The target is branched-chain amino acid aminotransferase.

Target sequence: MTLNLSDVYIERCDKDSEEVIAQEQASFLSTSLSHLKHHMNEFVYIESQEFEPIKTDSLSIEVDDVFKMYMVLLGLKVQKKHASAIKSYFEANLHGENVYSSMMFSGEDGLWDINIPINNMVGFQEEMNMKEAVEIIYTFLAQLIRTLEQQ

Starting nanobody, numbered sequentially rather than by an antibody scheme: QVQLQESGGGLVQPGGSLRLSCAASGFPMTGQGSYWVRQAPGEGREWVSVIEADRDIPYYADSVKGRFTIARDNVKNTLYLLMDSLKSDDTAVYYCAAYHFRKQQWSKWVHWGQGTQVTVSS

The two are predicted to dock like this:
Amino acid sequence: MTLNLSDVYIERCDKDSEEVIAQEQASFLSTSLSHLKHHMNEFVYIESQEFEPIKTDSLSIEVDDVFKMYMVLLGLKVQKKHASAIKSYFEANLHGENVYSSMMFSGEDGLWDINIPINNMVGFQEEMNMKEAVEIIYTFLAQLIRTLEQQ
Amino acid sequence: QVQLQESGGGLVQPGGSLRLSCAASGFPMTGQGSYWVRQAPGEGREWVSVIEADRDIPYYADSVKGRFTIARDNVKNTLYLLMDSLKSDDTAVYYCAAYHFRKQQWSKWVHWGQGTQVTVSS
């Protein structure tokens, strides 16, 4: 099912300061994902009510300075008891060699700090735009949520 | 305040060994993704090894696999890189790094050490 992202909230932010460089219109989603490789000091913060089914308010996308891969960062609103299921899902569904991911439960916030590589998701193509990246991230996380709900 | 301080670099002959240490203060290394990264003269930064935040699972770049070992000592709050079978191509400044999440926009802040020079020369 295709996401309706016409009403998303988008910020381009500086990695070091977290200051907002610009608030962008939804048309920014037509920008190539590779924008982030040309602007490695930036991350893109995307907020939408359309993300409620995947249990997050937002997705932040950046190029990781260490691995040079596109990473998505988010707070995942699922219970701590799902640790093993989430871990197993990432191991099964992030494809390729030397796949680094992290998940850490924040007791203070009651959610998971998630940092995972978009490059290793089904559907990734280097030439894709931001909208397509959001769509593959959404698909990946939606399948995770369905897996957790069957337990 | 957060600080990372590397030590253990130096001059070594090809085939030799070194142990790098990275002492962390101001934050626990436990529960944080921690990295060794290197930069040769005139080159960009190249990741060397990482240890996962909560499982202590090590990852290695292909260029060092089988020769280098990453380890974390949570009691000493110190990250190590054991380097064996060193080659001239391993000559670089080695940096320790670790990160934490900043929750306002779900970004990560990476802390870097100052670096330690490793020189492999015959």
């Amino acid at each position: 099912m295709t996401l309706n992202l016409s009403d998303v909230y988008i910020e381009r932010c500086d990695k070091d300061s977290e200051e907002v460089i610009a608030q962008e219109q939804a048309s920014f989603l037509s920008t190539s994902l590779s924008h982030l490789k040309h602007h490695m000091n930036e991350f893109v913060y995307i907020e939408s009510q359309e993300f409620e089914p995947i249990k997050t308010d937002s997705l932040s996308i950046e190029v990781d300075d260490v691995f040079k891969m596109y990473m998505v960062l988010l707070g995942l609103k699922v219970q701590k008891k799902h640790a093993s299921a989430i871990k197993s899902y990432f191991e099964a569904n992030l494809h390729g060699e030397n796949v680094y991911s992290s998940m850490m439960f924040s007791g203070e916030d009651g959610l998971w700090d998630i940092n995972i590589p978009i490059n290793n998701m089904v559907g990734f193509q280097e030439e894709m735009n931001m909208k397509e990246a959001v769509e593959i991230i959404y698909t990946f996380l939606a399948q995770l949520i369905r897996t957790l709900e069957q337990q | 305040q957060v600080q990372l301080q590397e030590s253990g670099g130096g001059l070594v002959q090809p085939g030799g060994s070194l142990r790098l240490s990275c002492a962390a203060s101001g934050f626990p290394m436990t529960g944080q993704g921690s990295y060794w990264v290197r930069q040769a003269p005139g080159e960009g930064r190249e990741w060397v090894s990482v240890i996962e935040a909560d499982r202590d699972i090590p990852y290695y770049a292909d260029s060092v696999k089988g020769r280098f070992t990453i380890a974390r000592d949570n009691v000493k709050n110190t990250l190590y890189l054991l380097m064996d079978s060193l080659k001239s191509d391993d000559t670089a400044v080695y940096y320790c790094a670790a990160y934490h999440f900043r929750k306002q926009q779900w970004s990560k802040w990476v802390h870097w050490g100052q670096g330690t020079q490793v020189t492999v020369s015959s």

All structures and binding effects described here come from computation, not measurement.

## Trial 1: G33K

Once G33K is made in CDR1, the predicted interaction with the target is severely undermined. The glycine only grazes target Y100, and the lysine variant cannot be placed reliably. A long, positive side chain probably suits this spot poorly. The starting sequence remains the working design.

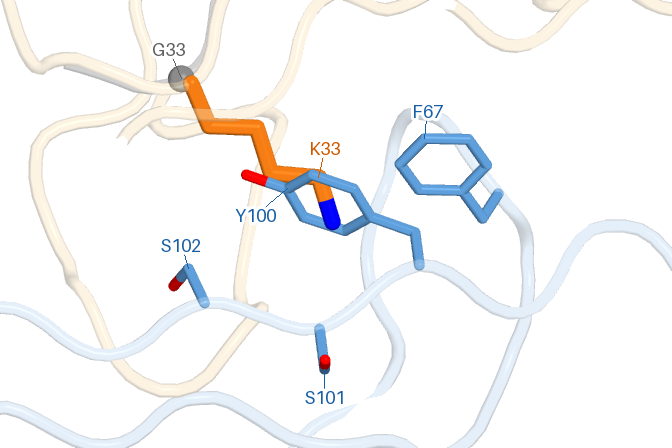
G33K laid onto the earlier pose, with the old side chain gray, the new one orange, and target F67, Y100 and S102 blue. In every panel, a dashed line is a polar contact in that particular model; only those that persist from model to model count as bonds in the text.

## Trial 2: Y99L/Q105V/W106V

The modelled grip of the Y99L/Q105V/W106V variant loosens sharply. In the working design's CDR3, Y99 hydrogen-bonds to target Y100 and S102, Q105 to target E11 and S60, and W106 lies against target L74, G75, L111 and D113. The smaller aliphatic replacements yield no trustworthy complex, and their effects cannot be separated.

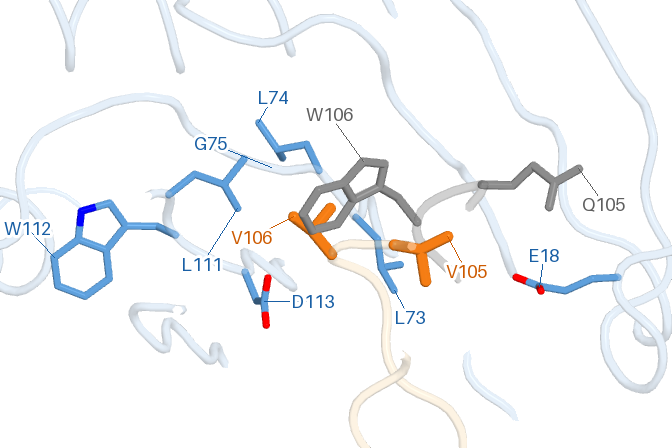
W106V and Q105V laid onto the earlier pose, near target L73, L74, L111 and D113.

## Trial 3: G31L/D54G/S107R

Where G31L/D54G/S107R is made, predicted affinity slips. Binder positions 31 and 54 only brush target M104, before and after. In CDR3, R107 rests against target E18 and F43 but lacks the serine's hydrogen bond to E18. The salt bridge from binder R55 to target E91 also disappears, so lost polar contacts may explain the decline.

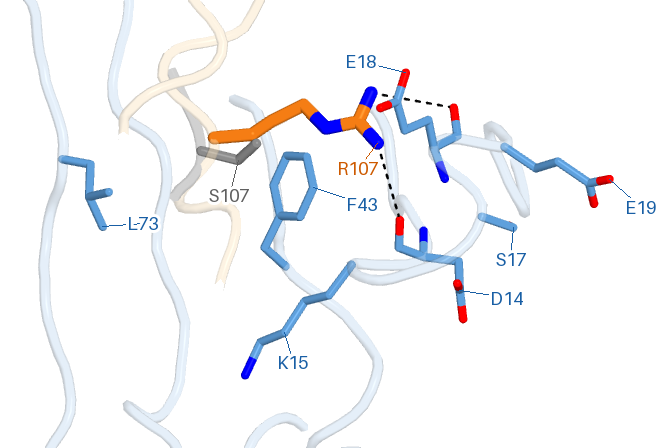
S107R beside target K15, E18 and F43.

## Trial 4: E52D/W106Q

The computed affinity conferred by E52D/W106Q trails that of the working design. Position 52 in CDR2 still leans on target Y100. Q106 keeps target L74 and hydrogen-bonds to the G75 backbone, but gives up L111 and D113, while binder K103 loses its salt bridge to D113. Glutamine probably covers this patch less well than the broad indole.

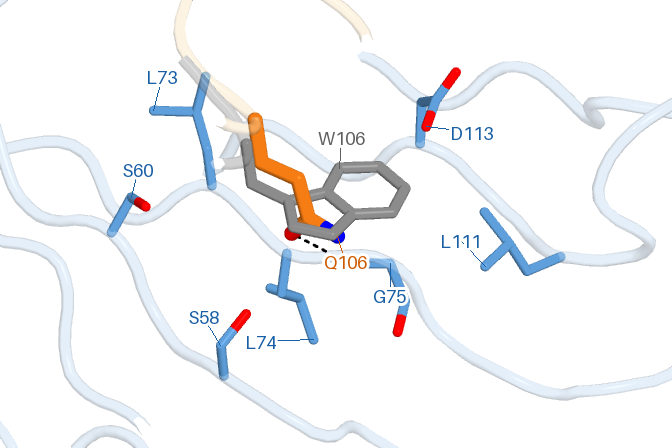
W106Q among target L74, G75, L111 and D113.

## Trial 5: W106H

The W106H variant is predicted to lose affinity. This mutation isolates the tryptophan, and without it the binder finds no dependable placement. Histidine's smaller, more polar ring seems a poor substitute against target L74 and L111.

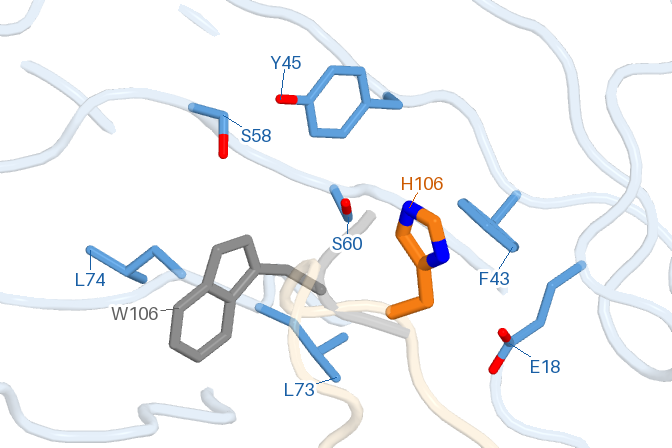
W106H with target F43, S60, L73 and L74.

## Trial 6: Y35H

Once Y35H is made, the modelled interaction is badly weakened. Y35 in CDR1 sits against the hydrophobic target pair V66 and F67. The variant's binding geometry is uncertain, but histidine plausibly offers that pair too little nonpolar surface.

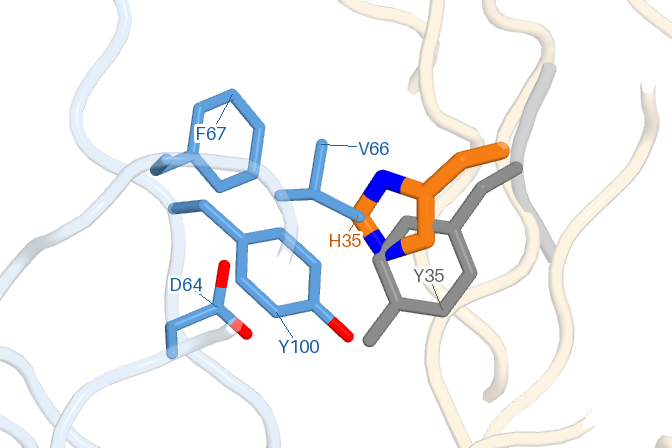
Y35H near target V66 and F67.

## Trial 7: Y35I/K108I

The predicted grip of the Y35I/K108I variant loosens greatly. The mutations remove both the ring against target V66 and F67 and the CDR3 charge that pairs with target E62 and D64. Either loss could matter, and no reliable structure emerges to distinguish them.

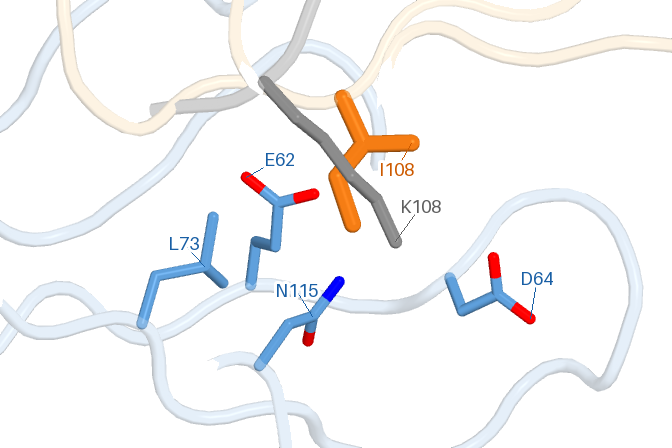
K108I near target E62, D64 and L73.

## Trial 8: S107T

With S107T, the binder's computed affinity slips. Threonine retains the contact with target F43 but, despite its hydroxyl, loses the hydrogen bond to target E18. Binder K108 also loses its salt bridge to target E62, suggesting that the extra methyl disturbs this stretch of CDR3.

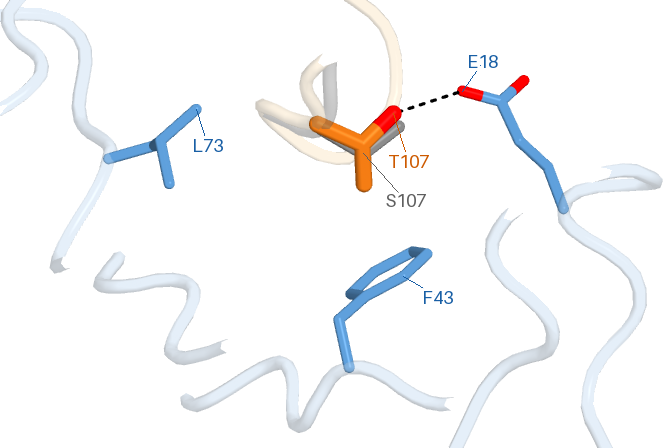
S107T beside target E18, F43 and L73.

## Trial 9: Y35W/R102Y/W106M

The affinity expected from Y35W/R102Y/W106M falls far below that of the working design. Tyrosine cannot reproduce the salt bridge from R102 in CDR3 to target E18, and two aromatic positions that already look sensitive change with it. The modelled complex is too uncertain to apportion blame.

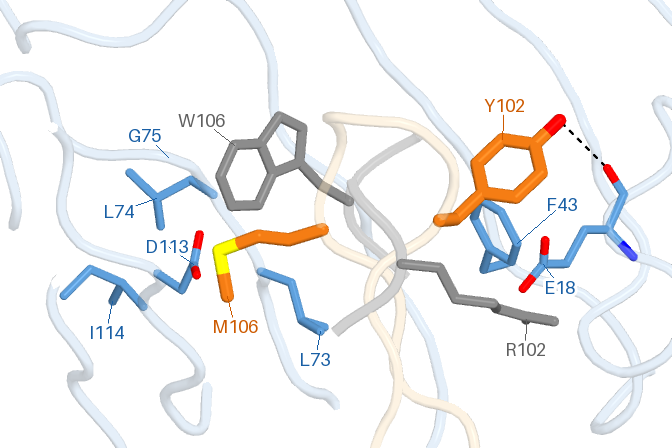
W106M and R102Y with target E18, L74 and D113.

## Trial 10: G33D

The G33D variant gains predicted affinity and becomes the working design. Where glycine hardly reached the target, aspartate rests on target Y100 and hydrogen-bonds to both Y100 and S102. Binder E52 trades Y100 for a salt bridge with target K87, although the pairing of binder R55 with target E91 drops out of this model. A short hydrogen-bond acceptor appears to fit where lysine did not.

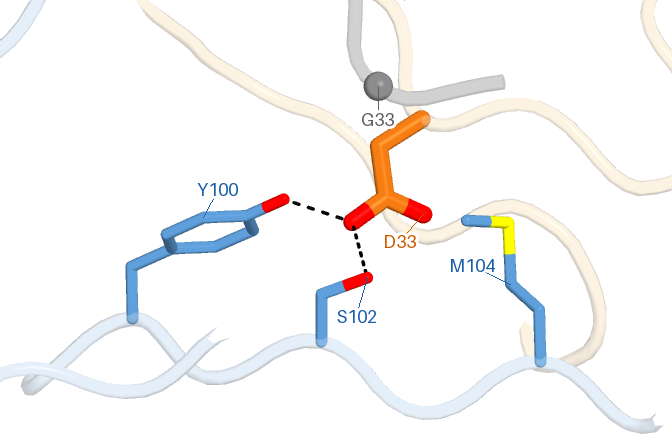
G33D beside target Y100, S102 and M104.

## Trial 11: Q104P

Once Q104P is made in CDR3, the computed interaction is strengthened, and the mutation is kept. Both residues merely skim target Y45, so direct contacts do not explain the gain. Nearby, binder W106 picks up target L73 and a hydrogen bond to D113 while losing its backbone bond to S60. Proline may act by shaping the loop.

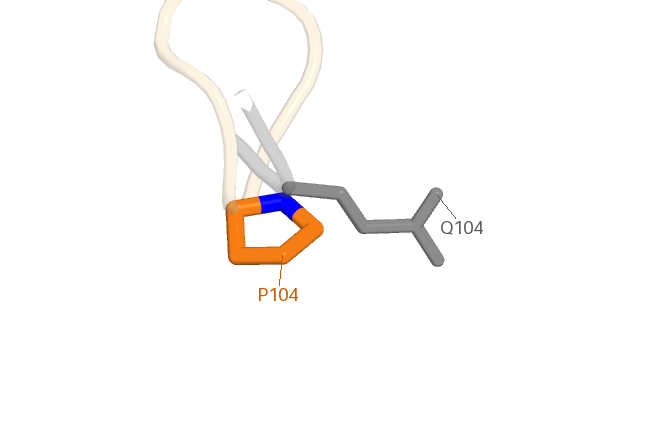
Q104P, with no target residue close enough to draw.

## Trial 12: R55F/R102P/W106Q

The modelled grip of the R55F/R102P/W106Q variant loosens drastically. F55 in CDR2 finds target A83 and M103, but P102 forfeits the arginine's salt bridge to target E18 and its hydrogen bonds to the K15 and D16 backbone. Q106 leaves the target's leucine-rich patch for E18. The CDR3 losses are the likelier cause.

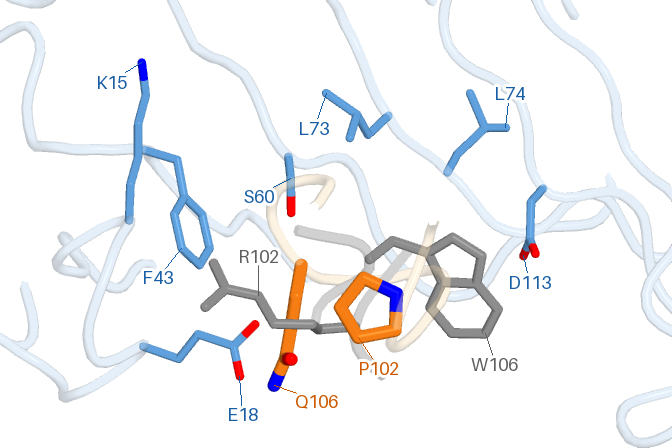
W106Q and R102P with target K15, E18, L73 and L74.

## Trial 13: D54L/R55F

Where D54L/R55F is made in CDR2, predicted affinity climbs, and both mutations carry forward. D54 had no stable partner, whereas leucine nestles against target M103 and W112. R55, paired again with target E91 in the working design, also sat near the like charge of target K87. Phenylalanine gives up the bridge but avoids that repulsion, lying against A83 and K87. This surface seems to favor nonpolar side chains, though neither mutation is tested alone.

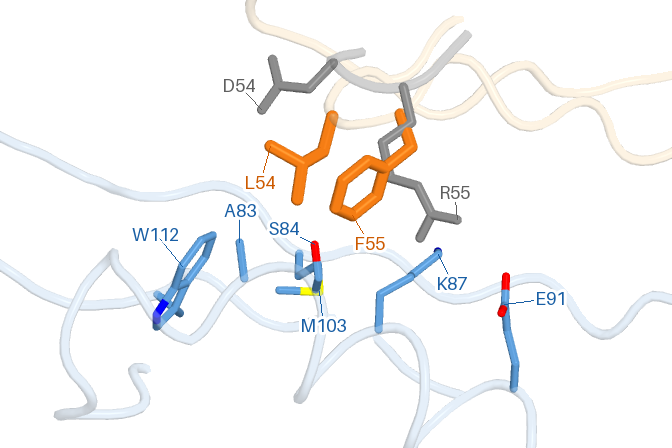
R55F and D54L among target A83, K87, M103 and W112.

## Trial 14: Y99R/F101V/K103G

The predicted affinity conferred by Y99R/F101V/K103G exceeds that of the working design, and all three are adopted. R99 exchanges the tyrosine's hydrogen bonds for a salt bridge to target D64. V101 contacts target S102, M103, M104 and D113, where phenylalanine covered L73 and D113 through N115. G103 surrenders the lysine's bridges to target D109 and D113.

The binder also shifts on the target, bringing its R102 to target E62. The gain may therefore belong to the new arrangement as a whole.

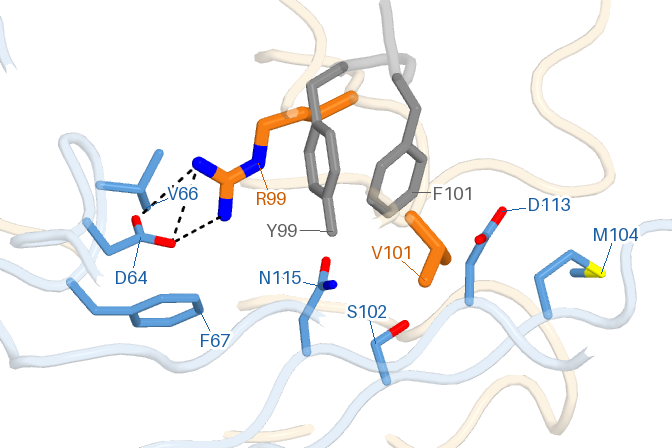
F101V and Y99R, with the old binder laid onto the new pose, near target D64, S102, M104 and D113.

## Trial 15: D33S/Y35L

The D33S/Y35L variant suffers a large loss of computed affinity and has no convincing placement. CDR1 gives up both the carboxylate that bonds to target Y100 and S102 and the ring against target V66 and F67. Earlier single mutations suggest that both positions matter.

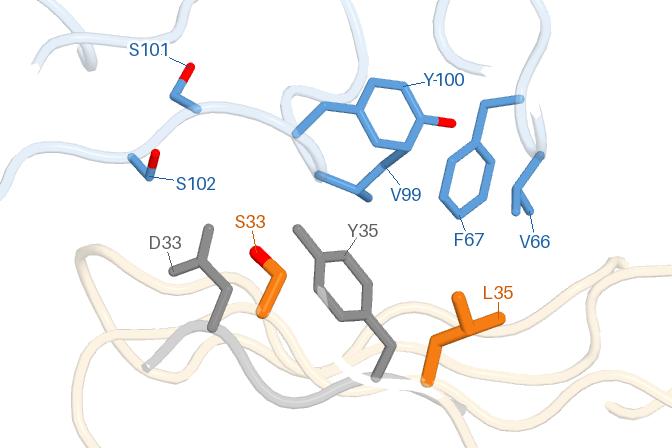
Y35L and D33S near target V66, F67, Y100 and S102.

## Trial 16: R102P

Once R102P is made, the predicted interaction is greatly undermined. In the shifted pose, R102 bridges target E62 and D64, lies along L73 and makes a backbone hydrogen bond to N115. Proline, with neither a charge nor a backbone NH, only grazes target D113. Losing those contacts, perhaps with a distorted loop, probably accounts for the drop.

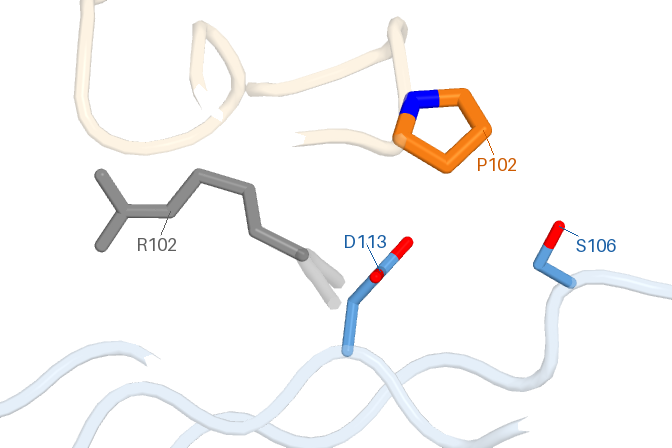
R102P, with the old binder laid onto the new pose, near target S106 and D113.

## The final design and what the target favors

The best design comes from trial 14 and carries G33D/D54L/R55F/Y99R/F101V/K103G/Q104P. It is predicted to bind far better than the start, with a confidently modelled interface.

Final sequence: QVQLQESGGGLVQPGGSLRLSCAASGFPMTGQDSYWVRQAPGEGREWVSVIEALFDIPYYADSVKGRFTIARDNVKNTLYLLMDSLKSDDTAVYYCAARHVRGPQWSKWVHWGQGTQVTVSS

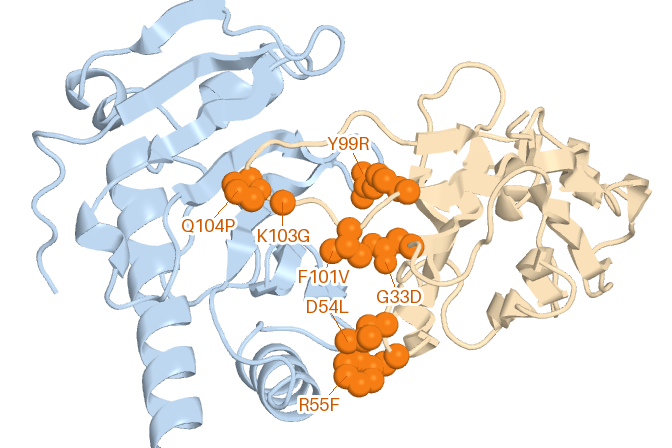
The final complex, with the target pale blue, the binder pale orange and side chains that differ from the start as orange spheres.

In CDR1, the predictions favor a short acceptor, aspartate, at 33 for target Y100 and S102, and tyrosine at 35 for target V66 and F67. In CDR2, they favor hydrophobic side chains at 54 and 55, facing target M103, W112, A83 and K87. In CDR3, they favor arginines at 99 and 102 for the target's acidic E62 and D64 patch, in combination with small residues at 101 and 103 and proline at 104. Tryptophan remains the choice at 106, where it ends up against target K15, F43 and L73.

The predictions argue against lysine at 33, proline at 102 and, at least in the original pose, threonine at 107. Every variant that replaces binder Y35 or W106, alone or with other mutations, is predicted to bind more weakly.